Edits to a minibinder against a DUF899 protein

The target is a DUF899 domain-containing protein from the Terrabacteria group. Its binding site spans helices and loops, where acidic side chains lie among tryptophans, prolines and aliphatic residues.

Target sequence: MPEHTIGTREQWQAARDELATLEAEQAELERKVVKRRRQLPWVPVEKQYRFDTEDGSKTLAELFDGRSQLLAYNIMFGPDYELGACPGCSNVGDELDATRVHLSHRDVSLICFSRAPIDRLTAYKQRMGWQFPYVSTHQTEFPFDFGLALTPEQAQQIPEVTELIENPPGWLEEWGRQVGAKLEDGLRENPSFIAFARENGTVYHTYTVSAPDPFVAPYNASLLERTPKAQPDEPRVWRKDEYPD

The starting design, a helical minibinder of 93 residues: SKAYVREVLEDPLRRQVLALATLMAENYAVARYQELRAKGSDDDDELEEAEEALEAIIAMRRILESGMFLNPSGLASVSDDDVDKALAFIFGR

This is the structural model for those sequences.
Amino acid sequence: MPEHTIGTREQWQAARDELATLEAEQAELERKVVKRRRQLPWVPVEKQYRFDTEDGSKTLAELFDGRSQLLAYNIMFGPDYELGACPGCSNVGDELDATRVHLSHRDVSLICFSRAPIDRLTAYKQRMGWQFPYVSTHQTEFPFDFGLALTPEQAQQIPEVTELIENPPGWLEEWGRQVGAKLEDGLRENPSFIAFARENGTVYHTYTVSAPDPFVAPYNASLLERTPKAQPDEPRVWRKDEYPD
Amino acid sequence: SKAYVREVLEDPLRRQVLALATLMAENYAVARYQELRAKGSDDDDELEEAEEALEAIIAMRRILESGMFLNPSGLASVSDDDVDKALAFIFGR
């Protein structure tokens, strides 16, 4: 049963050149999207938010740390998660931590948000070995105002939440075991990238992207797409410190 | 059905839940498909079912990404069968 074709260097090059044409079309579309994304209007953030951080309470403007741009990832980690943040979001955290220094030198402060209290975020950050600022939204309406989470009242009124909770599919049961939360809590957090700019003393919301966009999923999936073989026997998404061995 | 999906997409909160569930279900479906493929079960009905579920979930993600709540043409491009398969997998039906 052949799973792949063995060929000559010349056969490979011919097929690779054909693929390159498709890759070029994809790149052109990506350039257009970047241009349109940068043309989005900036919306003033008028409400005053305060966030608990490792260094004390800070305003949204203070999170910029002297830079003019702020990029944040909202990690699924609510106050009721007993075993830690979502494994998938934690994979993203690993990747963001590695690249943070480069963004800092390009006038972008990179942080993460979660709704769990700051002491829980600090402990989890230490567990994962992360260096990025990890900021709690526990004491603020910020996550609800920006669509990063649902209130309990909102979640209870959504028929899809009720159906998932009453008859949980396998994907939800596995995820629930990994985070140690009631299933309804897993659907309240919304993994997202959210961006802000600061100009002349005003903070503006500029961009948000959330599920189902694959950009909010771990980038290692994109790397895996460029490898030829099937994945390991254990298909679950793991936090980096949980692999057997 | 497509009528159900259209109704969900018109409500921002229901849309958000369906979108998140679709993304999480897709991650699981990809992992399952890859696991079965690694076993070398080419003529196994399980592998075919996993592949069909994955294709249906990806179709649902495309509907959600198209901004269909603003323009219904994206939903018209997906078959009723693919929508039903995606909903069955997402909701465990």
């Amino acid at each position: 049963m052949p799973e792949h074709t063995i060929g000559t260097r010349e056969q490979w090059q011919a097929a690779r050149d054909e693929l390159a044409t498709l890759e070029a079309e994809q790149a052109e579309l990506e350039r257009k999207v970047v241009k349109r994304r940068r043309q989005l209007p900036w919306v003033p953030v008028e409400k005053q938010y305060r966030f608990d951080t490792e260094d004390g309470s800070k305003t949204l403007a203070e999170l910029f740390d002297g830079r003019s741009q702020l990029l944040a990832y909202n990690i699924m980690f609510g106050p009721d998660y007993e075993l830690g943040a979502c494994p998938g979001c934690s994979n993203v955290g690993d990747e963001l931590d590695a690249t943070r220094v480069h963004l800092s030198h390009r006038d972008v402060s990179l942080i993460c948000f979660s709704r769990a209290p700051i002491d829980r975020l600090t402990a989890y950050k230490q567990r994962m070995g992360w260096q990025f600022p990890y900021v709690s939204t526990h004491q603020t309406e910020f996550p609800f105002d920006f669509g990063l989470a649902l209130t309990p009242e909102q979640a209870q009124q959504i028929p899809e939440v009720t159906e998932l909770i009453e008859n949980p599919p396998g994907w939800l049961e596995e995820w629930g075991r990994q985070v140690g939360a009631k299933l309804e809590d897993g659907l309240r957090e919304n993994p997202s990238f959210i961006a802000f700019a600061r100009e002349n003393g005003t903070v503006y919301h500029t961009y948000t992207v959330s599920a189902p966009d694959p950009f909010v999923a771990p980038y290692n999936a994109s790397l895996l797409e460029r490898t030829p073989k099937a994945q390991p026997d254990e298909p679950r998404v793991w936090r980096k410190d949980e692999y057997p061995d | 059905s497509k009528a159900y999906v259209r109704e969900v997409l018109e409500d921002p909160l229901r849309r958000q839940v369906l979108a998140l569930a679709t993304l999480m279900a897709e991650n699981y479906a990809v992992a399952r498909y890859q696991e079965l493929r690694a076993k070398g079960s080419d003529d196994d009905d399980e592998l075919e079912e996993a592949e069909e579920a994955l294709e249906a979930i990806i179709a649902m993600r495309r509907i959600l990404e198209s901004g269909m709540f603003l323009n219904p043409s994206g939903l018209a491009s997906v078959s009723d069968d693919d929508v039903d398969k995606a909903l069955a997998f997402i909701f465990g039906r």

Binder helix 2 supplies most of the starting interface, touching target residues that include I158, E160, W171 and P212, and helices 1, 3 and 5 add to it. Each step alters the working design, meaning the best so far, and is judged against it. Every structure here, and every gain, loss or tie, is a computed estimate rather than a measurement.

Does S73E, in binder helix 4, reduce binding to the target? No, predicted binding holds. Neither serine nor glutamate makes lasting contact with the target, which probably explains why the added charge matters little. The edit is not kept.

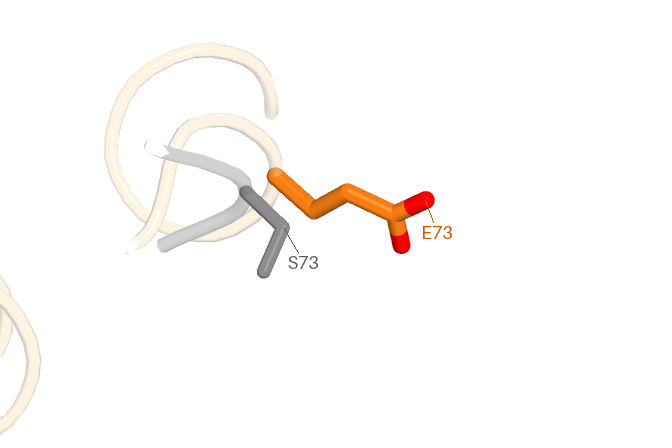
S73E, with no target residue near enough to draw; close-ups show old side chains in gray, new ones in orange and target residues in blue. Dashes in these pictures mark polar contacts in a single prediction; the text follows the consensus of the predictions, so the two can differ.

Is the A21K variant, edited in helix 2, at least as good as the working design? Yes, it is predicted to match it. Alanine touches target W171, while lysine also reaches target L164 and L187 and hydrogen bonds to the backbone of G186. Elsewhere, binder L23 and F89 gain contacts as L20 and L64 lose some, so the changes may cancel. Alanine stays.

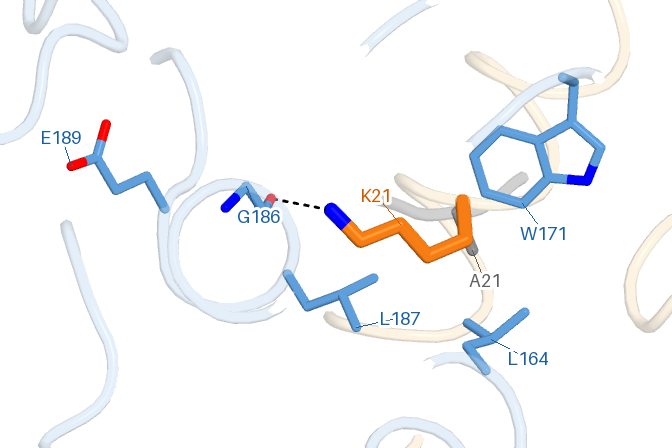
A21K among target L164, W171, G186, L187 and E189.

Is binding enhanced by A25Y, a turn farther along helix 2? No, predicted binding is diminished. Both side chains rest against target W171, but with tyrosine, binder L20 leaves target L187 and binder V30 meets target P232. The bulky ring may disturb how the helix sits, and it is not kept.

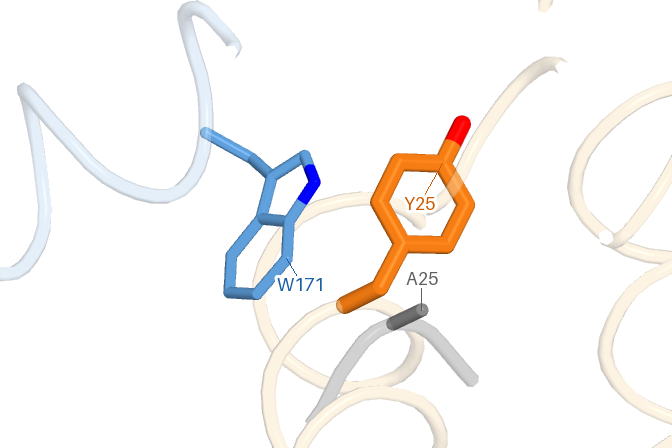
A25Y beside target W171.

Does the V8H variant, edited in helix 1, lose affinity? Yes, predicted affinity is lost. Valine only grazes target E160, whereas histidine presses against it and forms a hydrogen bond. Binder Y4 and R14 already engage that glutamate, so another partner may crowd them, though the contacts do not show this. Valine stays.

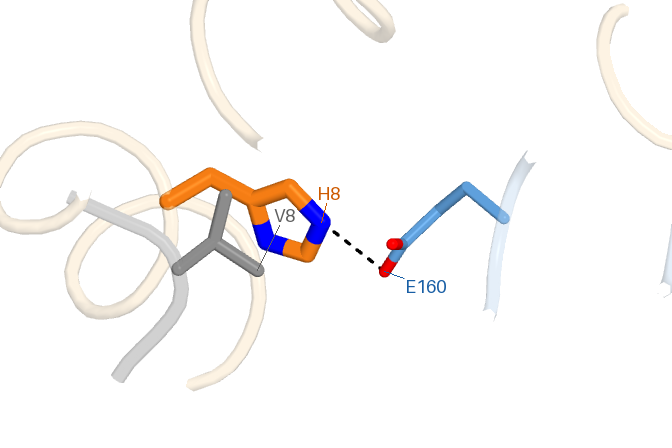
V8H beside target E160.

Suppose M24W in helix 2 and F91K in helix 5 are introduced together. What happens to binding? It is expected to weaken. Tryptophan keeps methionine's contacts with target W171 and W175 and adds target M76 and G186. Lysine, however, only brushes target E163, where phenylalanine lies against E160, E163 and L164. The binder shifts, and its Y4 and I90 lose their hydrogen bonds to the target. Either edit could be responsible, and neither is kept.

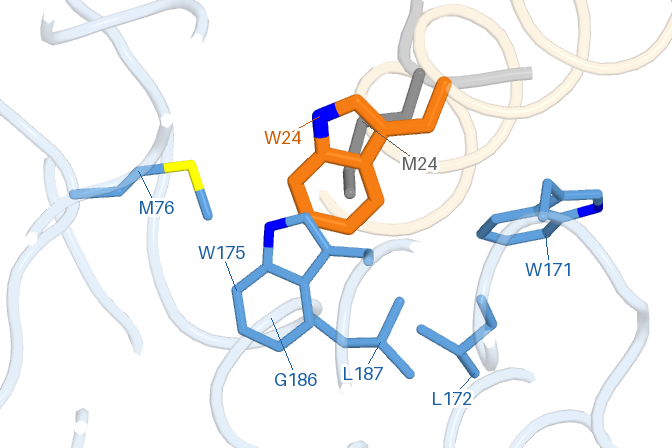
M24W among target M76, W171, L172, W175, G186 and L187.

Is it fair to say that I90R, in helix 5, outperforms the working design? No, it is predicted to bind far worse. Binder I90 hydrogen bonds through its backbone to target W171, but the variant cannot be placed reliably on the target, so its contacts are unknown. Arginine has the same backbone, which suggests that the isoleucine side chain helps hold this region in position. The edit is dropped.

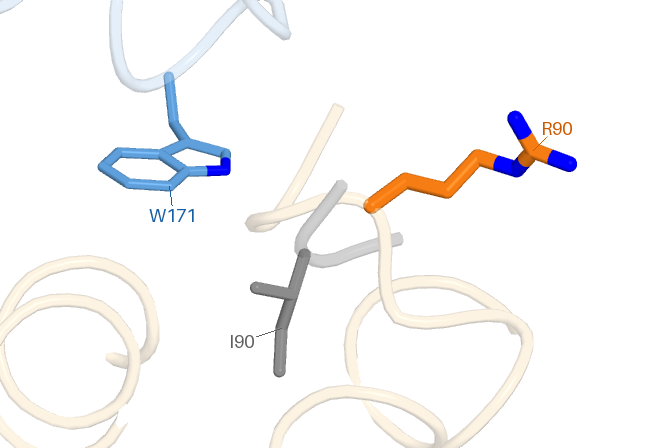
I90R laid onto the earlier design's pose, with target W171.

Does R14W, in helix 2, reduce binding? Yes, predicted binding falls sharply. Arginine lies against target P159 and forms a salt bridge with E160. Tryptophan gives up both and touches target I158, which binder L13 now leaves for L150. A neutral ring seems a poor substitute for the charge pair, and arginine stays.

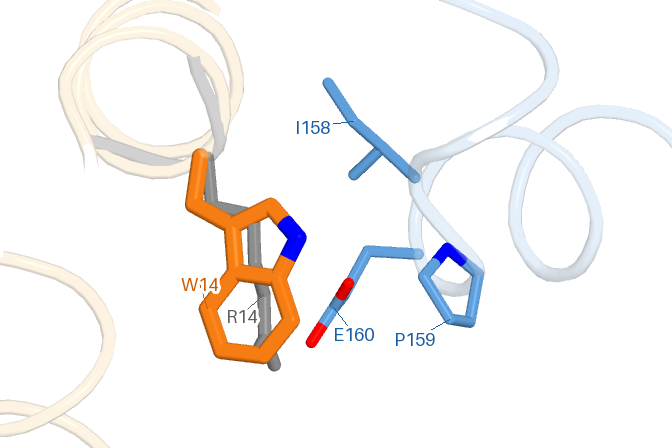
R14W with target I158, P159 and E160.

Does V17M with A21K, both in helix 2, at least match the working design? No, its predicted binding falls short. Valine touches target I158 and V161, while methionine retains only V161. Lysine again reaches target L164, W171 and L187, now without its hydrogen bond. Since A21K alone is neutral, the likely cause is V17M or its pairing with lysine; compact valine may fit this nonpolar patch better. Both edits are dropped.

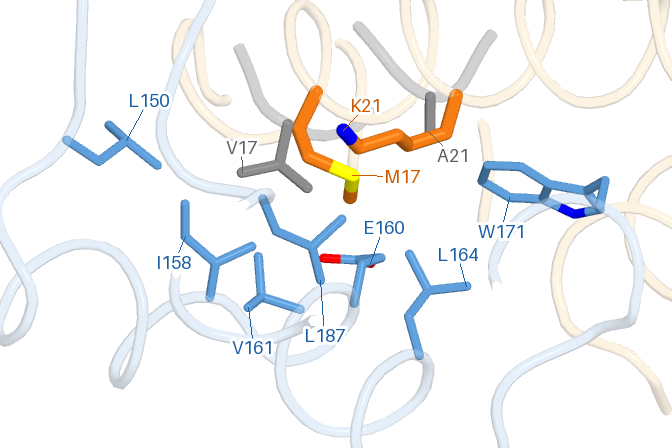
V17M and A21K with target residues including I158, V161, L164, W171 and L187.

Is binding enhanced by L13G in helix 2 with I90H in helix 5? No, it is computed to diminish. Leucine rests on target Q154 and I158, whereas glycine scarcely reaches I158 and tends to loosen helices. Histidine preserves the backbone hydrogen bond to target W171. Lost packing and the missing isoleucine are both plausible causes, and neither edit is kept.

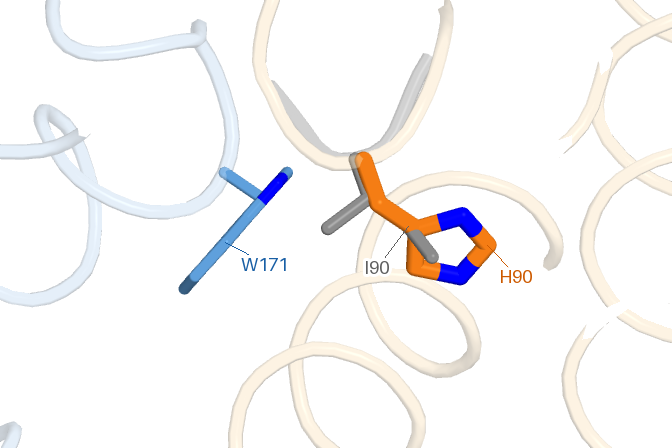
I90H beside target W171.

Does the variant with Y4R in helix 1 and R14M in helix 2 lose affinity? Yes, the predicted loss is large. Binder R4 replaces tyrosine's hydrogen bond and packing at target E160 with a salt bridge, while binder M14 has no stable hold on the target. Together with R14W, this suggests that R14 matters and that a bridge from position 4 cannot stand in for it. Both edits are dropped.

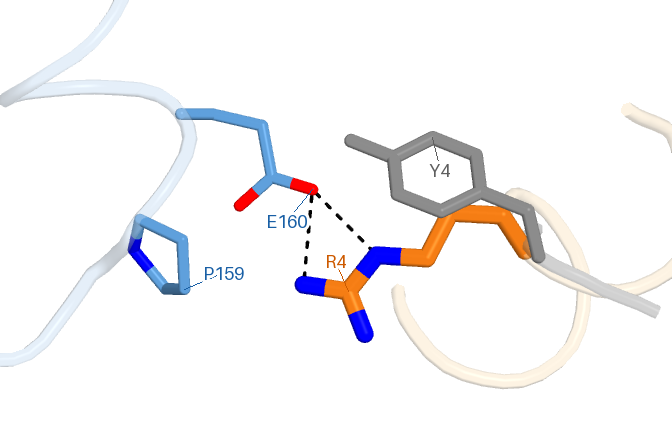
Y4R with target P159 and E160.

Suppose helix 2 receives L23Y and A25Y. What happens to binding? It is predicted to weaken. Binder L23 only skims target A211, while Y23 settles against A211, V216 and A217. Binder Y25 still touches target W171, and binder L20 again loses target L187. A25Y is unfavorable alone, so it may account for the decline, leaving the effect of L23Y uncertain. Neither is kept.

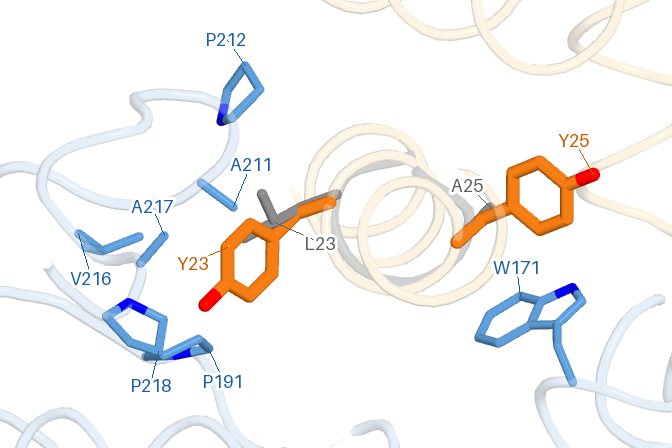
L23Y and A25Y with target residues including W171, A211, V216 and A217.

Does F91W in helix 5, with R93K at the binder's C-terminus, outperform the working design? No, its modelled binding is far poorer. Tryptophan retains phenylalanine's contacts with target E160 and L164 but not E163, and lysine fails to keep arginine's salt bridge to E163. Both swaps look conservative, yet together they release that glutamate, which may explain the drop. Both are discarded.

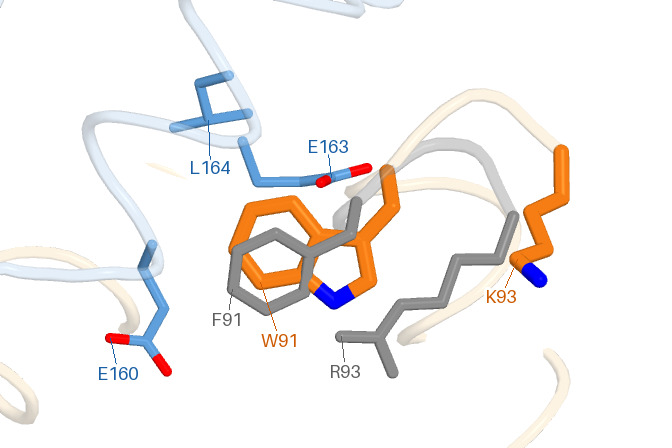
F91W and R93K with target E160, E163 and L164.

Does D42Y in a binder loop, with I90Y in helix 5, reduce binding? Yes, it reduces predicted binding. Position 42 has no lasting target contact in either form. At position 90, the backbone hydrogen bond to target W171 gives way to packing against that residue. This is the likelier cause, though the pair does not isolate it. Neither edit is kept.

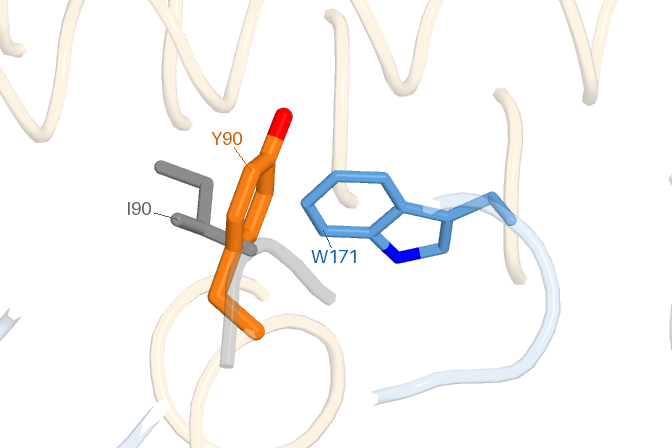
I90Y beside target W171.

Does L13R with R15G, both in helix 2, clear the bar set by the working design? Yes, and it is predicted to surpass it. Arginine keeps leucine's contact with target Q154 and trades I158 for L150, while position 15 stays out of steady contact. Arginine's long chain and polar tip may suit this mixed surface, but binder L20 and L64 lose contacts, and neither edit can be credited alone. Both enter the working design.

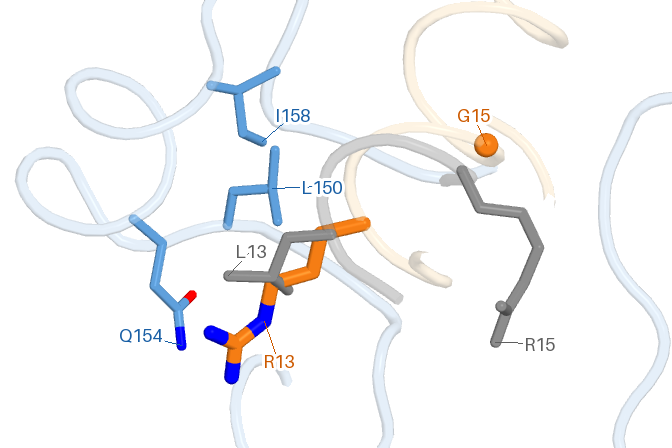
L13R and R15G with target L150, Q154 and I158.

Is binding enhanced by S73E in this new working design? No, predicted binding is essentially unaltered. As before, this helix 4 position has no persistent target partner with either side chain, and serine stays.

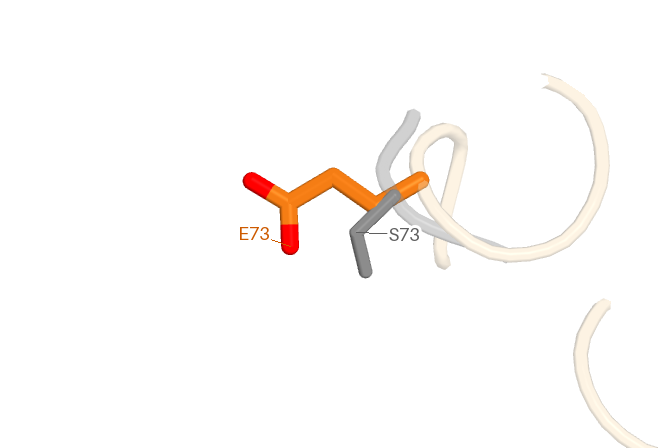
S73E, with no target residue close enough to draw.

Does the V30A variant, edited in helix 2, lose affinity? No, predicted affinity is preserved. Neither valine nor alanine touches the target consistently, so trimming the side chain appears to cost little. Valine is retained.

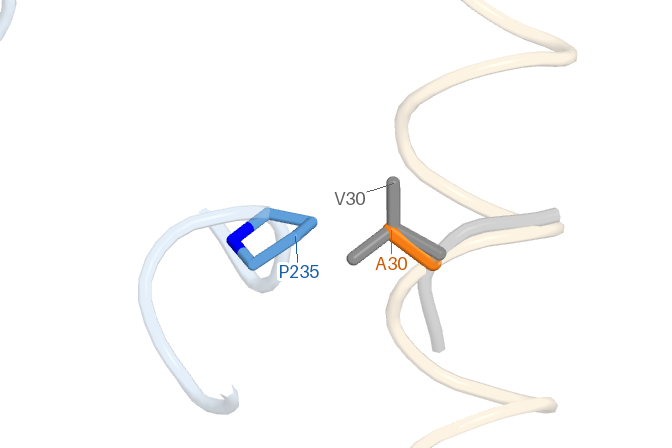
V30A with target P235.

Suppose E26Y is introduced into helix 2. What happens to binding? It is expected to improve. Neither glutamate nor tyrosine holds a contact with the target, but binder L64 regains target P212 and binder L70 meets target D213. The effect seems indirect, perhaps through packing within the binder or less negative charge near an acidic site. The edit joins the working design.

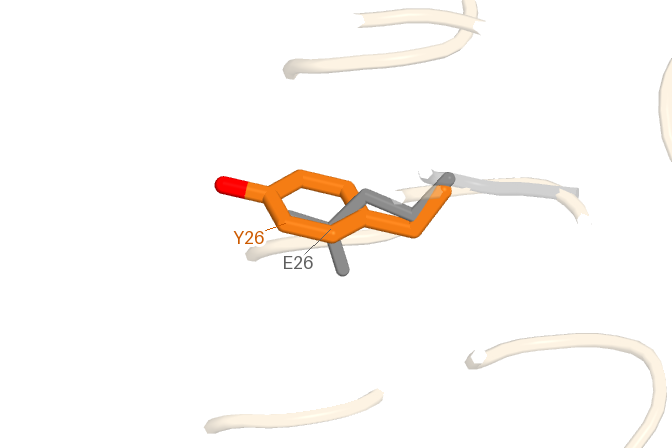
E26Y, with no target residue within drawing range.

The best design overall carries L13R, R15G and E26Y. It is predicted to bind far better than the start, with a confidently modelled interface.

Its sequence: SKAYVREVLEDPRRGQVLALATLMAYNYAVARYQELRAKGSDDDDELEEAEEALEAIIAMRRILESGMFLNPSGLASVSDDDVDKALAFIFGR

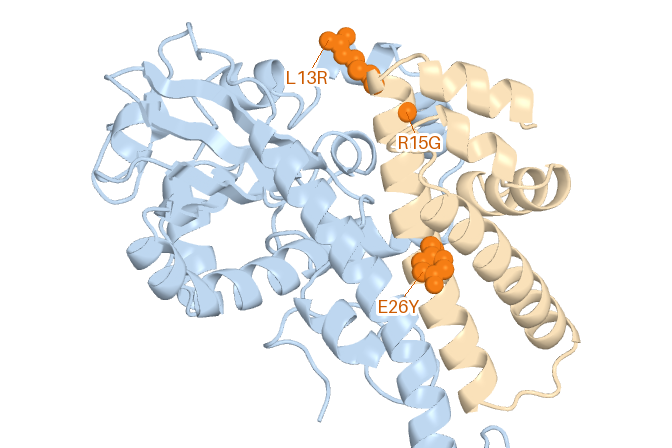
The whole final complex, with the target pale blue, the binder pale orange and the side chains changed by L13R, R15G and E26Y as orange spheres.

The predictions favor a binder that engages the target's acidic pair, E160 and E163. Binder R14 and Y4 supply a salt bridge and a hydrogen bond to the first, R93 forms a salt bridge with the second, and the F91 ring lies against both. Around target W171 they favor binder M24, Y28, a small residue at 25, and isoleucine at 90 with its backbone hydrogen bond, while position 21 accepts alanine or lysine. Compact binder V17 suits target I158 and V161, and nonpolar binder A19, L23, L64 and F69 cover target P212.

The predicted gains come from arginine at binder position 13 paired with glycine at 15, and from tyrosine at 26, whereas the swaps at 30 and 73 make little difference. The predictions argue against replacing binder R14 or I90, changing F91 and R93 together, or placing tyrosine at 25 or histidine at 8. Extra contacts alone are a poor guide, since several variants with larger side chains touch more of the target without any predicted gain.